Nanobody design against a bacterial DUF6883 domain-containing protein

Target sequence: MHIPNPDQARVERPKILEYLLNREHPDGQSKARFFEQCGFRRSQWRRLAEALRNQARRSEVTAVRESPHGTRYVVEGPIDTPTGNRPEVRTVWIIEQDQSEPGSRLVTAYPLSSSDR

Starting nanobody (VHH), numbered sequentially along the chain: QVQLVESGGGLVQAGGSLRLSCAASRRISNLNAMAWFRQAPGKEREFVAKIFWSDGSTTYGDSVKGRFTISRDKGKNTVYLQMDSLKPEDTAVYYCAAILNVIIDGEGYLRIYWGQGTQVTVSS

Predicted complex (target, then binder):
Amino acid sequence: MHIPNPDQARVERPKILEYLLNREHPDGQSKARFFEQCGFRRSQWRRLAEALRNQARRSEVTAVRESPHGTRYVVEGPIDTPTGNRPEVRTVWIIEQDQSEPGSRLVTAYPLSSSDR
Amino acid sequence: QVQLVESGGGLVQAGGSLRLSCAASRRISNLNAMAWFRQAPGKEREFVAKIFWSDGSTTYGDSVKGRFTISRDKGKNTVYLQMDSLKPEDTAVYYCAAILNVIIDGEGYLRIYWGQGTQVTVSS
Repeated sequence: MHIPNPDQARVERPKILEYLLNREHPDGQSKARFFEQCGFRRSQWRRLAEALRNQARRSEVTAVRESPHGTRYVVEGPIDTPTGNRPEVRTVWIIEQDQSEPGSRLVTAYPLSSSDR
Repeated sequence: QVQLVESGGGLVQAGGSLRLSCAASRRISNLNAMAWFRQAPGKEREFVAKIFWSDGSTTYGDSVKGRFTISRDKGKNTVYLQMDSLKPEDTAVYYCAAILNVIIDGEGYLRIYWGQGTQVTVSS
């Protein structure tokens, strides 16, 4: 089982530039360090966006959370990277209750440790 | 890691019955529900039935209501699917699912573990 409408999954530019590739973000700096070590760069933010969308397309949903604001989907699986490594990552996606867009939106992404699996 | 083993699939003529079983490899303390899904060739995986583990309440997909019955044996960590009045359109791989309560980033989630599936073929 995959996220709903996986070909329409959205990764917003601010999620990448202000969070996932922002070493100065208070909650995201370790994530930014990780993705930079994988070869992702802010100047090519679309490469990370595409890699995250591909991870969600190729890997199954491992957890779901329903709430009055929408449904969150957790996807765990490898991500293709510019360095050629394929580390295991967790991505979290949301379909908000009142959204008009058909696809889910990325909430966060980060590496899995061996204990997370 | 939860491992699920489905059994009881096979070939049956239309109008016949089959009973599927799915056993978890061990007791699951955070089990929310167990469920059955099915997937026919070229189609998306479809919900069939679910049973909540604590109170035994059930839900069914519209295409199987009145014909299929889900039940559980908590002592054996096993869920069953009794399939009656089978039709050729019930032909599919049937997947068992275990649905667990987990905490991810401080929030409650339902984590899904899938069995490998068992084939059910209904001939006309």

All structures and outcomes here are computed predictions, and no binding has been measured in the laboratory.

Mutant 1. D105S and Y109T alter two residues in the nanobody's CDR3 loop. Asp105 hydrogen bonds to the target's Tyr110 and rests against it, while Tyr109 lies across the target's Ala63, Val64, Arg65, Arg72 and Val74. By the score, the mutant is far inferior to the starting design, which remains the incumbent, meaning the best design so far. No reliable binding pose is predicted. Threonine is probably too small to cover the surface that the aromatic ring spans, and serine lacks the charge and reach of aspartate, but the loss cannot be divided between the two substitutions.

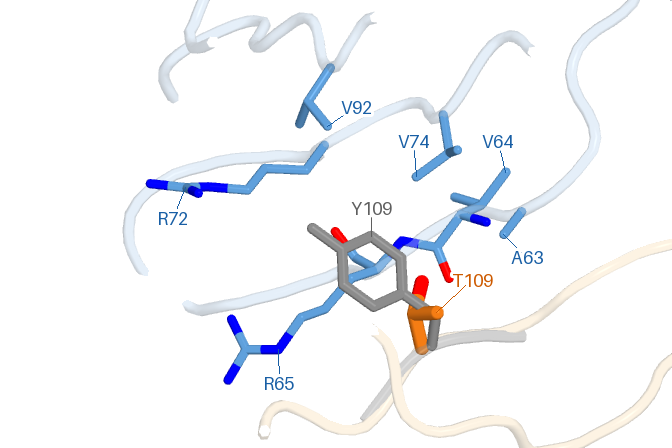
Y109T laid onto the earlier design's pose, with the old side chain in gray, the new one in orange, and target residues Ala63, Val64, Arg65, Arg72, Val74 and Val92 in blue. The close-ups each come from a single predicted structure, whose polar contacts are dashed; the discussion ignores those that don't recur across predictions.

Mutant 2. I104V shortens a CDR3 side chain that sits against the target's Val74 and Arg90. The result is far inferior by the score, and the incumbent stays. The mutant has no dependable placement on the target. Valine keeps the branching and hydrophobic character of isoleucine and is only one carbon smaller, which suggests that this position needs the full length of isoleucine to fill the space by Val74 and Arg90.

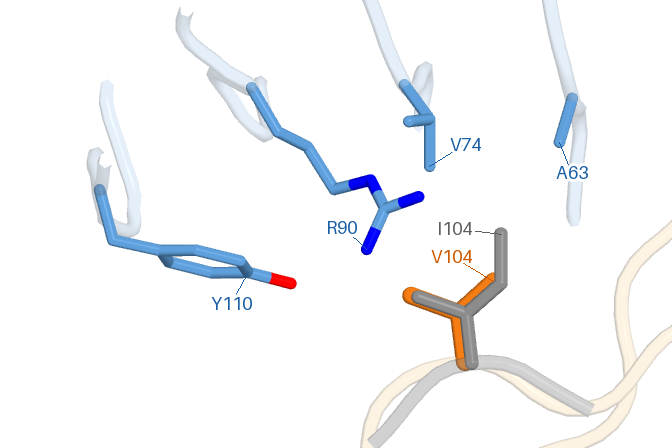
I104V with target residues Ala63, Val74, Arg90 and Tyr110.

Mutant 3. I104V is paired with Y109H, changing both CDR3 residues that touch the target's Val74. Ile104 also meets the target's Arg90, and Tyr109 covers Ala63 through Arg65 as well as Arg72. This pair is far inferior to the incumbent by the score and is dropped. Its pose is too uncertain to read contacts from. Histidine offers a smaller, more polar ring than tyrosine, but since I104V causes a large loss alone, the mutant says little about histidine beyond its failure to compensate.

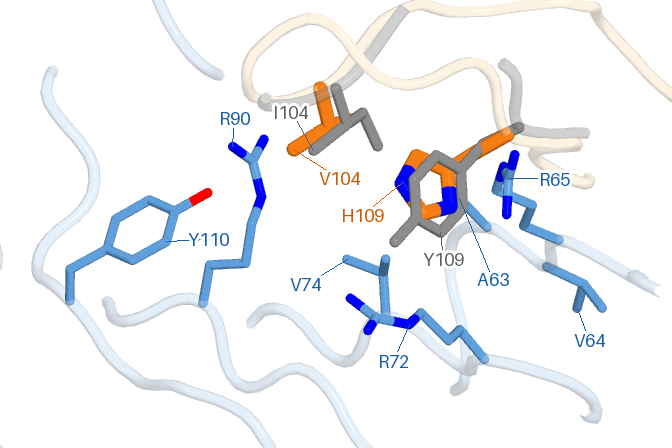
Y109H and I104V laid onto the earlier design's pose, with target residues including Ala63, Arg65, Arg72, Val74 and Arg90.

Mutant 4. L110Y replaces a CDR3 leucine whose backbone hydrogen bonds to the backbone of the target's Val64. The two designs are about level by the score, so the incumbent keeps its leucine. The new tyrosine makes the same backbone bond and gains no other contact. This position apparently holds the target's strand through its main chain, which would explain why a larger side chain makes so little difference.

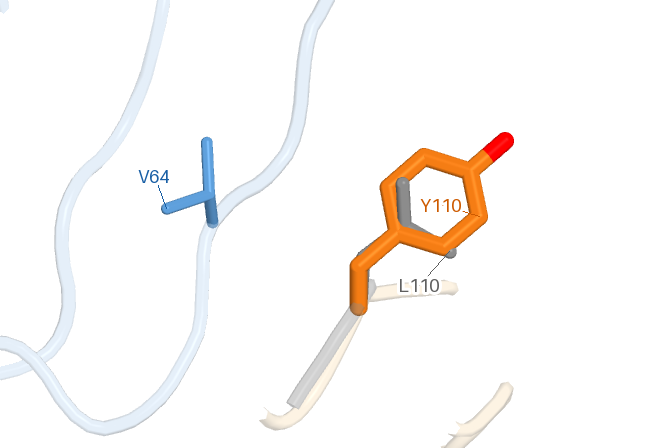
L110Y beside the target's Val64.

Mutant 5. I112Y changes a CDR3 residue that forms a backbone-to-backbone hydrogen bond with the target's Thr62. The mutant is superior by the score and becomes the incumbent. Tyr112 preserves that bond and also leans on the target's Met1. Aromatic rings pair well with methionine, so the added contact may contribute to the gain, although it involves the very end of the target chain, which could be mobile.

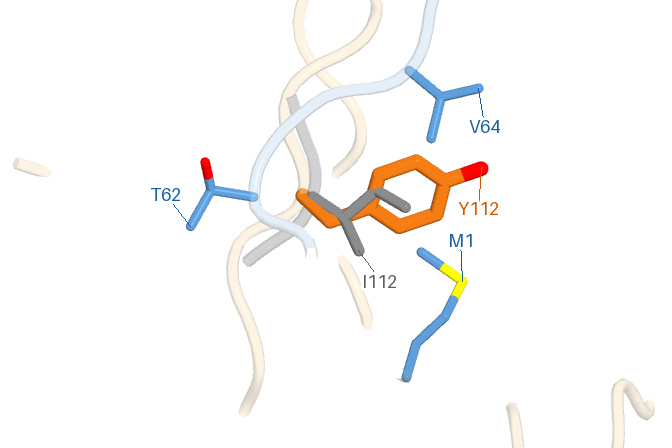
I112Y with target residues Met1, Thr62 and Val64.

Mutant 6. D105T replaces the CDR3 aspartate that both hydrogen bonds to the target's Tyr110 and lies against it. By the score this mutant is inferior, and Asp105 is retained. Thr105 only grazes the tyrosine, the hydrogen bond is gone, and the nanobody's neighbouring Ile104 loses contact with the target's Val74. A carboxylate is a good acceptor for a tyrosine hydroxyl, so aspartate probably anchors this stretch of the loop in a way that the shorter, neutral threonine cannot.

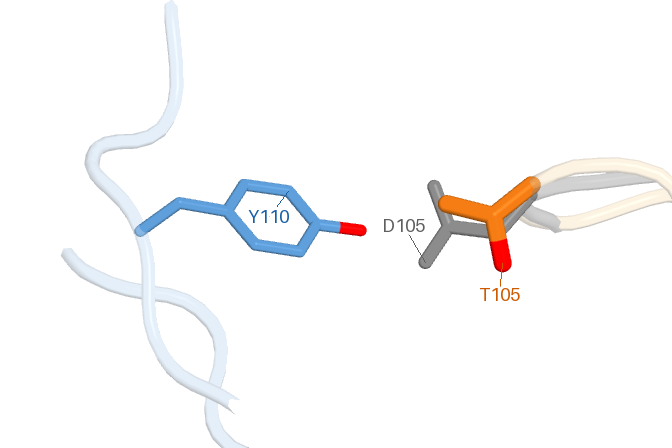
D105T beside the target's Tyr110.

Mutant 7. R111T exchanges a long, positive CDR3 side chain for a short, neutral one. Arg111 rests on the target's Thr62 and forms a salt bridge with its Glu76, while lying close to the like charge of its Arg90. The mutant proves far inferior by the score and is set aside. The prediction settles on no trustworthy pose. Threonine cannot make the salt bridge, and that loss, along with reduced packing, seems to outweigh any relief from repulsion by Arg90.

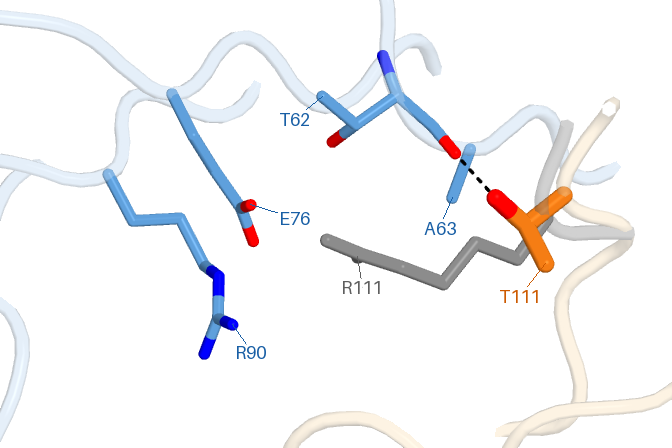
R111T with target residues Thr62, Ala63, Glu76 and Arg90.

Mutant 8. Y109W enlarges the CDR3 ring that spans the target's Ala63, Val64, Arg65, Arg72 and Val74, while Y112I restores the original residue where Tyr112 contacts the target's Met1 and the Thr62 backbone. The combination is far inferior by the score, leaving mutant 5 as the incumbent. No binding mode emerges with confidence. Because this sequence differs from the starting design only by Trp109, and that design has a defined interface, tryptophan is the likely cause. Its double ring may be too bulky for the space that tyrosine occupies.

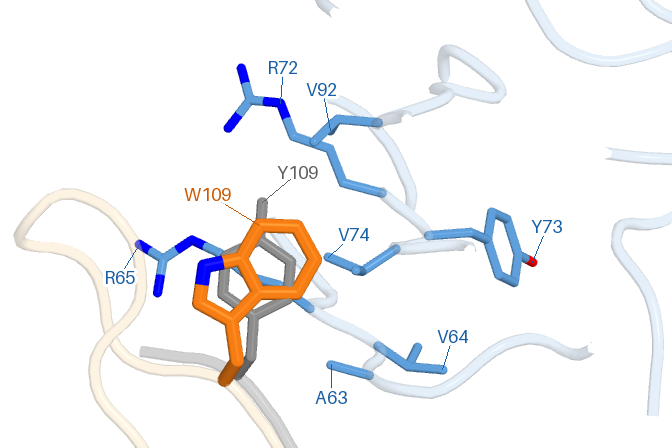
Y109W with target residues including Ala63, Val64, Arg65, Arg72 and Val74.

Mutant 9. E107Y and L110T both fall in CDR3. Glu107 lies against the target's Arg65 and forms a salt bridge with it, and Leu110 bonds backbone to backbone with the target's Val64. The mutant is inferior to the incumbent by the score, so neither substitution is kept. Tyr107 still touches Arg65, without the salt bridge, and Thr110 keeps the backbone bond. The nanobody's Tyr112 also comes away from the target's Met1. With several things changing together, the drop cannot be assigned to the missing charge or to either new side chain.

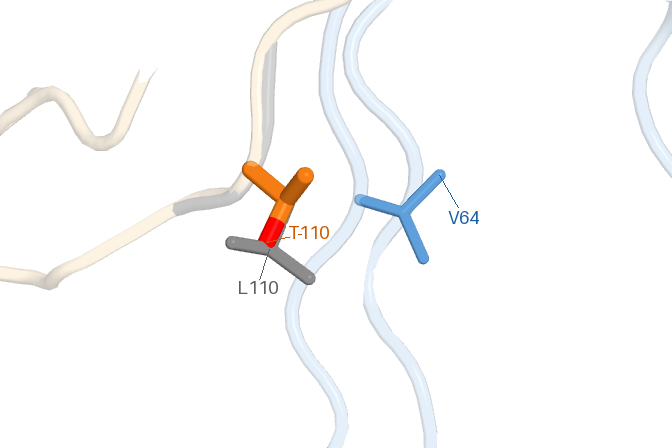
L110T beside the target's Val64.

Mutant 10. G108L adds a side chain to a CDR3 glycine whose backbone hydrogen bonds to the target's Arg65. The score marks it inferior, and the incumbent is unchanged. Leu108 keeps the hydrogen bond and makes no new contact, so the contacts do not explain the decline. One possibility is that leucine suits the local bend of the loop less well while offering no packing in return.

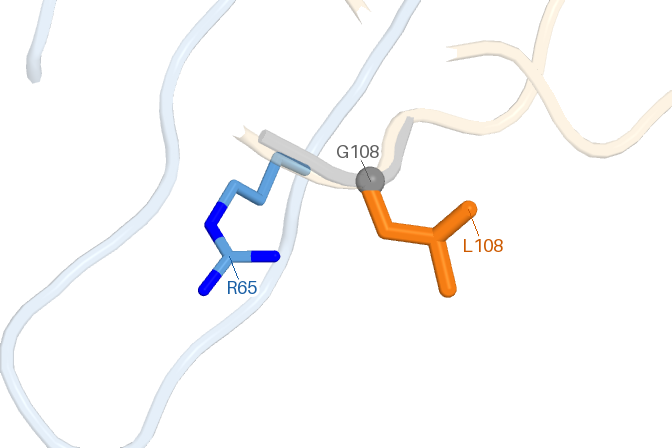
G108L beside the target's Arg65.

Mutant 11. R111H and Y112S alter adjacent CDR3 residues. Arg111 touches the target's Thr62 and pairs with its Glu76, and Tyr112 contacts the target's Met1 and bonds to the Thr62 backbone. Against the incumbent, this mutant is far inferior by the score and is discarded. Its position on the target cannot be predicted reliably. Histidine is shorter than arginine and mostly uncharged at neutral pH, so loss of the Glu76 salt bridge is a plausible cause, in line with mutant 7. Removing the ring at position 112 may add to the damage.

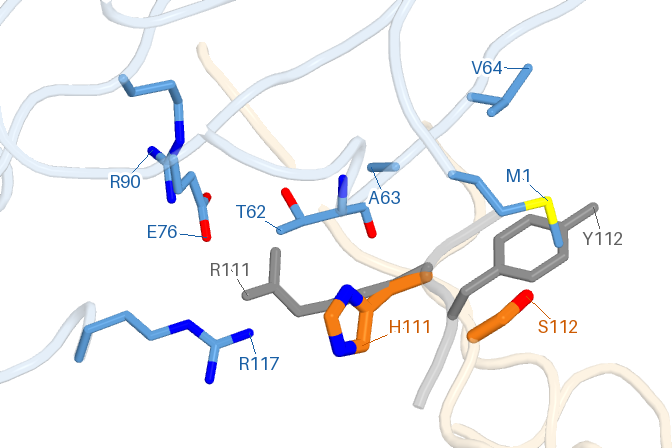
R111H and Y112S with target residues including Met1, Thr62, Glu76 and Arg90.

Mutant 12. Y109Q and Y112P remove two CDR3 tyrosines. Tyr109 covers the target's Ala63 through Arg65, Arg72 and Val74, and Tyr112 meets the target's Met1 and the Thr62 backbone. The outcome is far inferior by the score, and mutant 5 remains the incumbent. No convincing pose is found. Glutamine lacks a broad, flat face for packing, while proline has no backbone NH and tends to disrupt strand pairing. Either could be responsible.

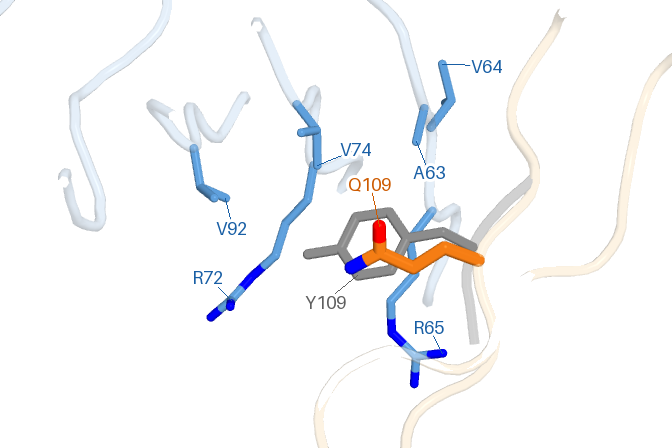
Y109Q laid onto the earlier design's pose, with target residues including Ala63, Val64, Arg65, Arg72 and Val74.

Mutant 13. E107L and G108P change the two CDR3 residues that engage the target's Arg65 through a salt bridge and a backbone hydrogen bond, respectively. This pair is superior by the score and takes over as the incumbent, carrying Tyr112 with it. Leu107 rests against both Arg65 and Arg72 of the target, and Pro108 keeps the backbone bond while adding its own packing on Arg65. Arginine has a long hydrocarbon stem and a flat tip, and covering these with nonpolar groups may more than repay the lost salt bridge. Proline may also stiffen the loop, though neither substitution is tested alone. The nanobody's Tyr112 no longer touches the target's Met1, so that contact appears dispensable.

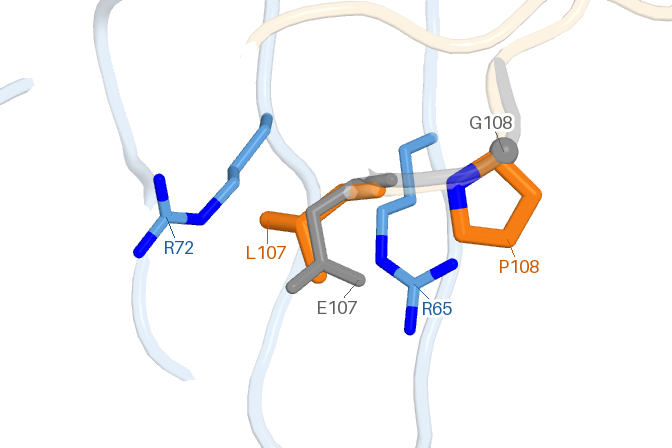
E107L and G108P with target residues Arg65 and Arg72.

Mutant 14. I104V and L107S shrink two CDR3 side chains. Ile104 contacts the target's Val74 and Arg90, and Leu107 lies on its Arg65 and Arg72. By the score the mutant is far inferior to the incumbent, and both substitutions are rejected. The pose is left unresolved. Serine would be expected to cover less of the two arginines, but I104V is enough for a large loss in mutant 2, so the effect of serine remains unknown.

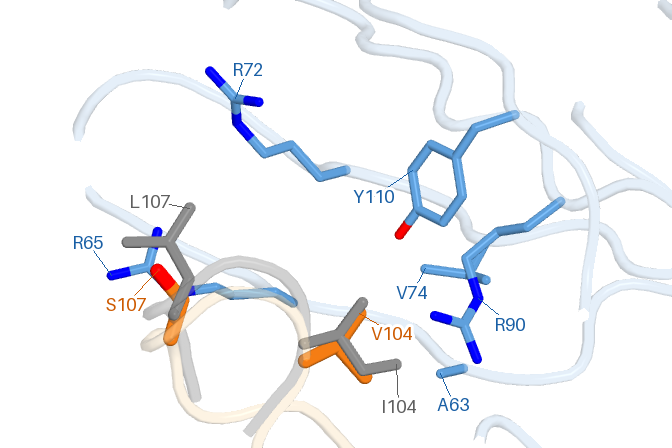
I104V and L107S with target residues including Arg65, Arg72, Val74 and Arg90.

Mutant 15. F52K and S57G lie in CDR2, where neither Phe52 nor Ser57 makes a consistent contact with the target. The mutant is superior by the score and replaces the incumbent. Lys52 and Gly57 make no consistent contact either, and a hydrogen bond from the nanobody's Gln1 to the backbone of the target's Arg117 disappears. The contacts do not account for the gain. An indirect effect on the shape of the loops is possible, and neither substitution can be credited separately.

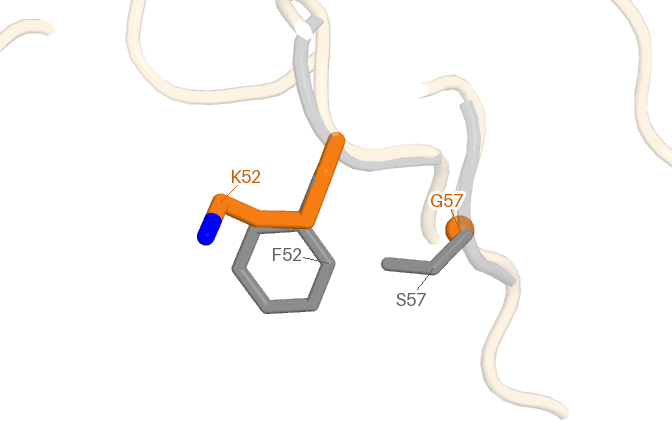
F52K and S57G, with no target residue near enough to be drawn.

Mutant 15 is the best design overall. It carries F52K, S57G, E107L, G108P and I112Y, is far superior to the starting design by the score, and has a confidently predicted interface.

Final sequence: QVQLVESGGGLVQAGGSLRLSCAASRRISNLNAMAWFRQAPGKEREFVAKIKWSDGGTTYGDSVKGRFTISRDKGKNTVYLQMDSLKPEDTAVYYCAAILNVIIDGLPYLRYYWGQGTQVTVSS

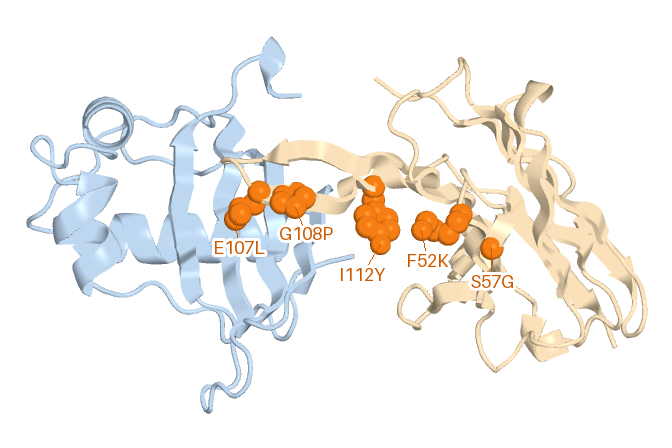
The final complex, with the target in pale blue, the nanobody in pale orange, and side chains that differ from the start as orange spheres.

The predictions favor a binder whose CDR3 runs along the target's strand from Thr62 to Arg65, with backbone hydrogen bonds from binder positions 112, 110 and 108 to Thr62, Val64 and Arg65, respectively. Four binder side chains appear to carry much of the interface. Position 104 calls for isoleucine against the target's Val74 and Arg90, and position 105 for aspartate as an acceptor for the target's Tyr110. Position 109 suits a tyrosine-sized ring over the target's Ala63 through Arg65, Arg72 and Val74, and position 111 a long, positive side chain that reaches the target's Glu76.

Around this core, the predictions favor the nonpolar pair Leu107 and Pro108 over the target's Arg65 and Arg72, with no need for a salt bridge there. Binder position 110 accepts leucine or tyrosine, position 112 does better with tyrosine than isoleucine, and Lys52 with Gly57 helps for reasons that remain unclear. They weigh against shortening the binder's Ile104, Asp105 or Arg111, and against leucine at position 108. Tyr109 is also best left in place, since every mutant that replaces it fares much worse, although each carries a second substitution.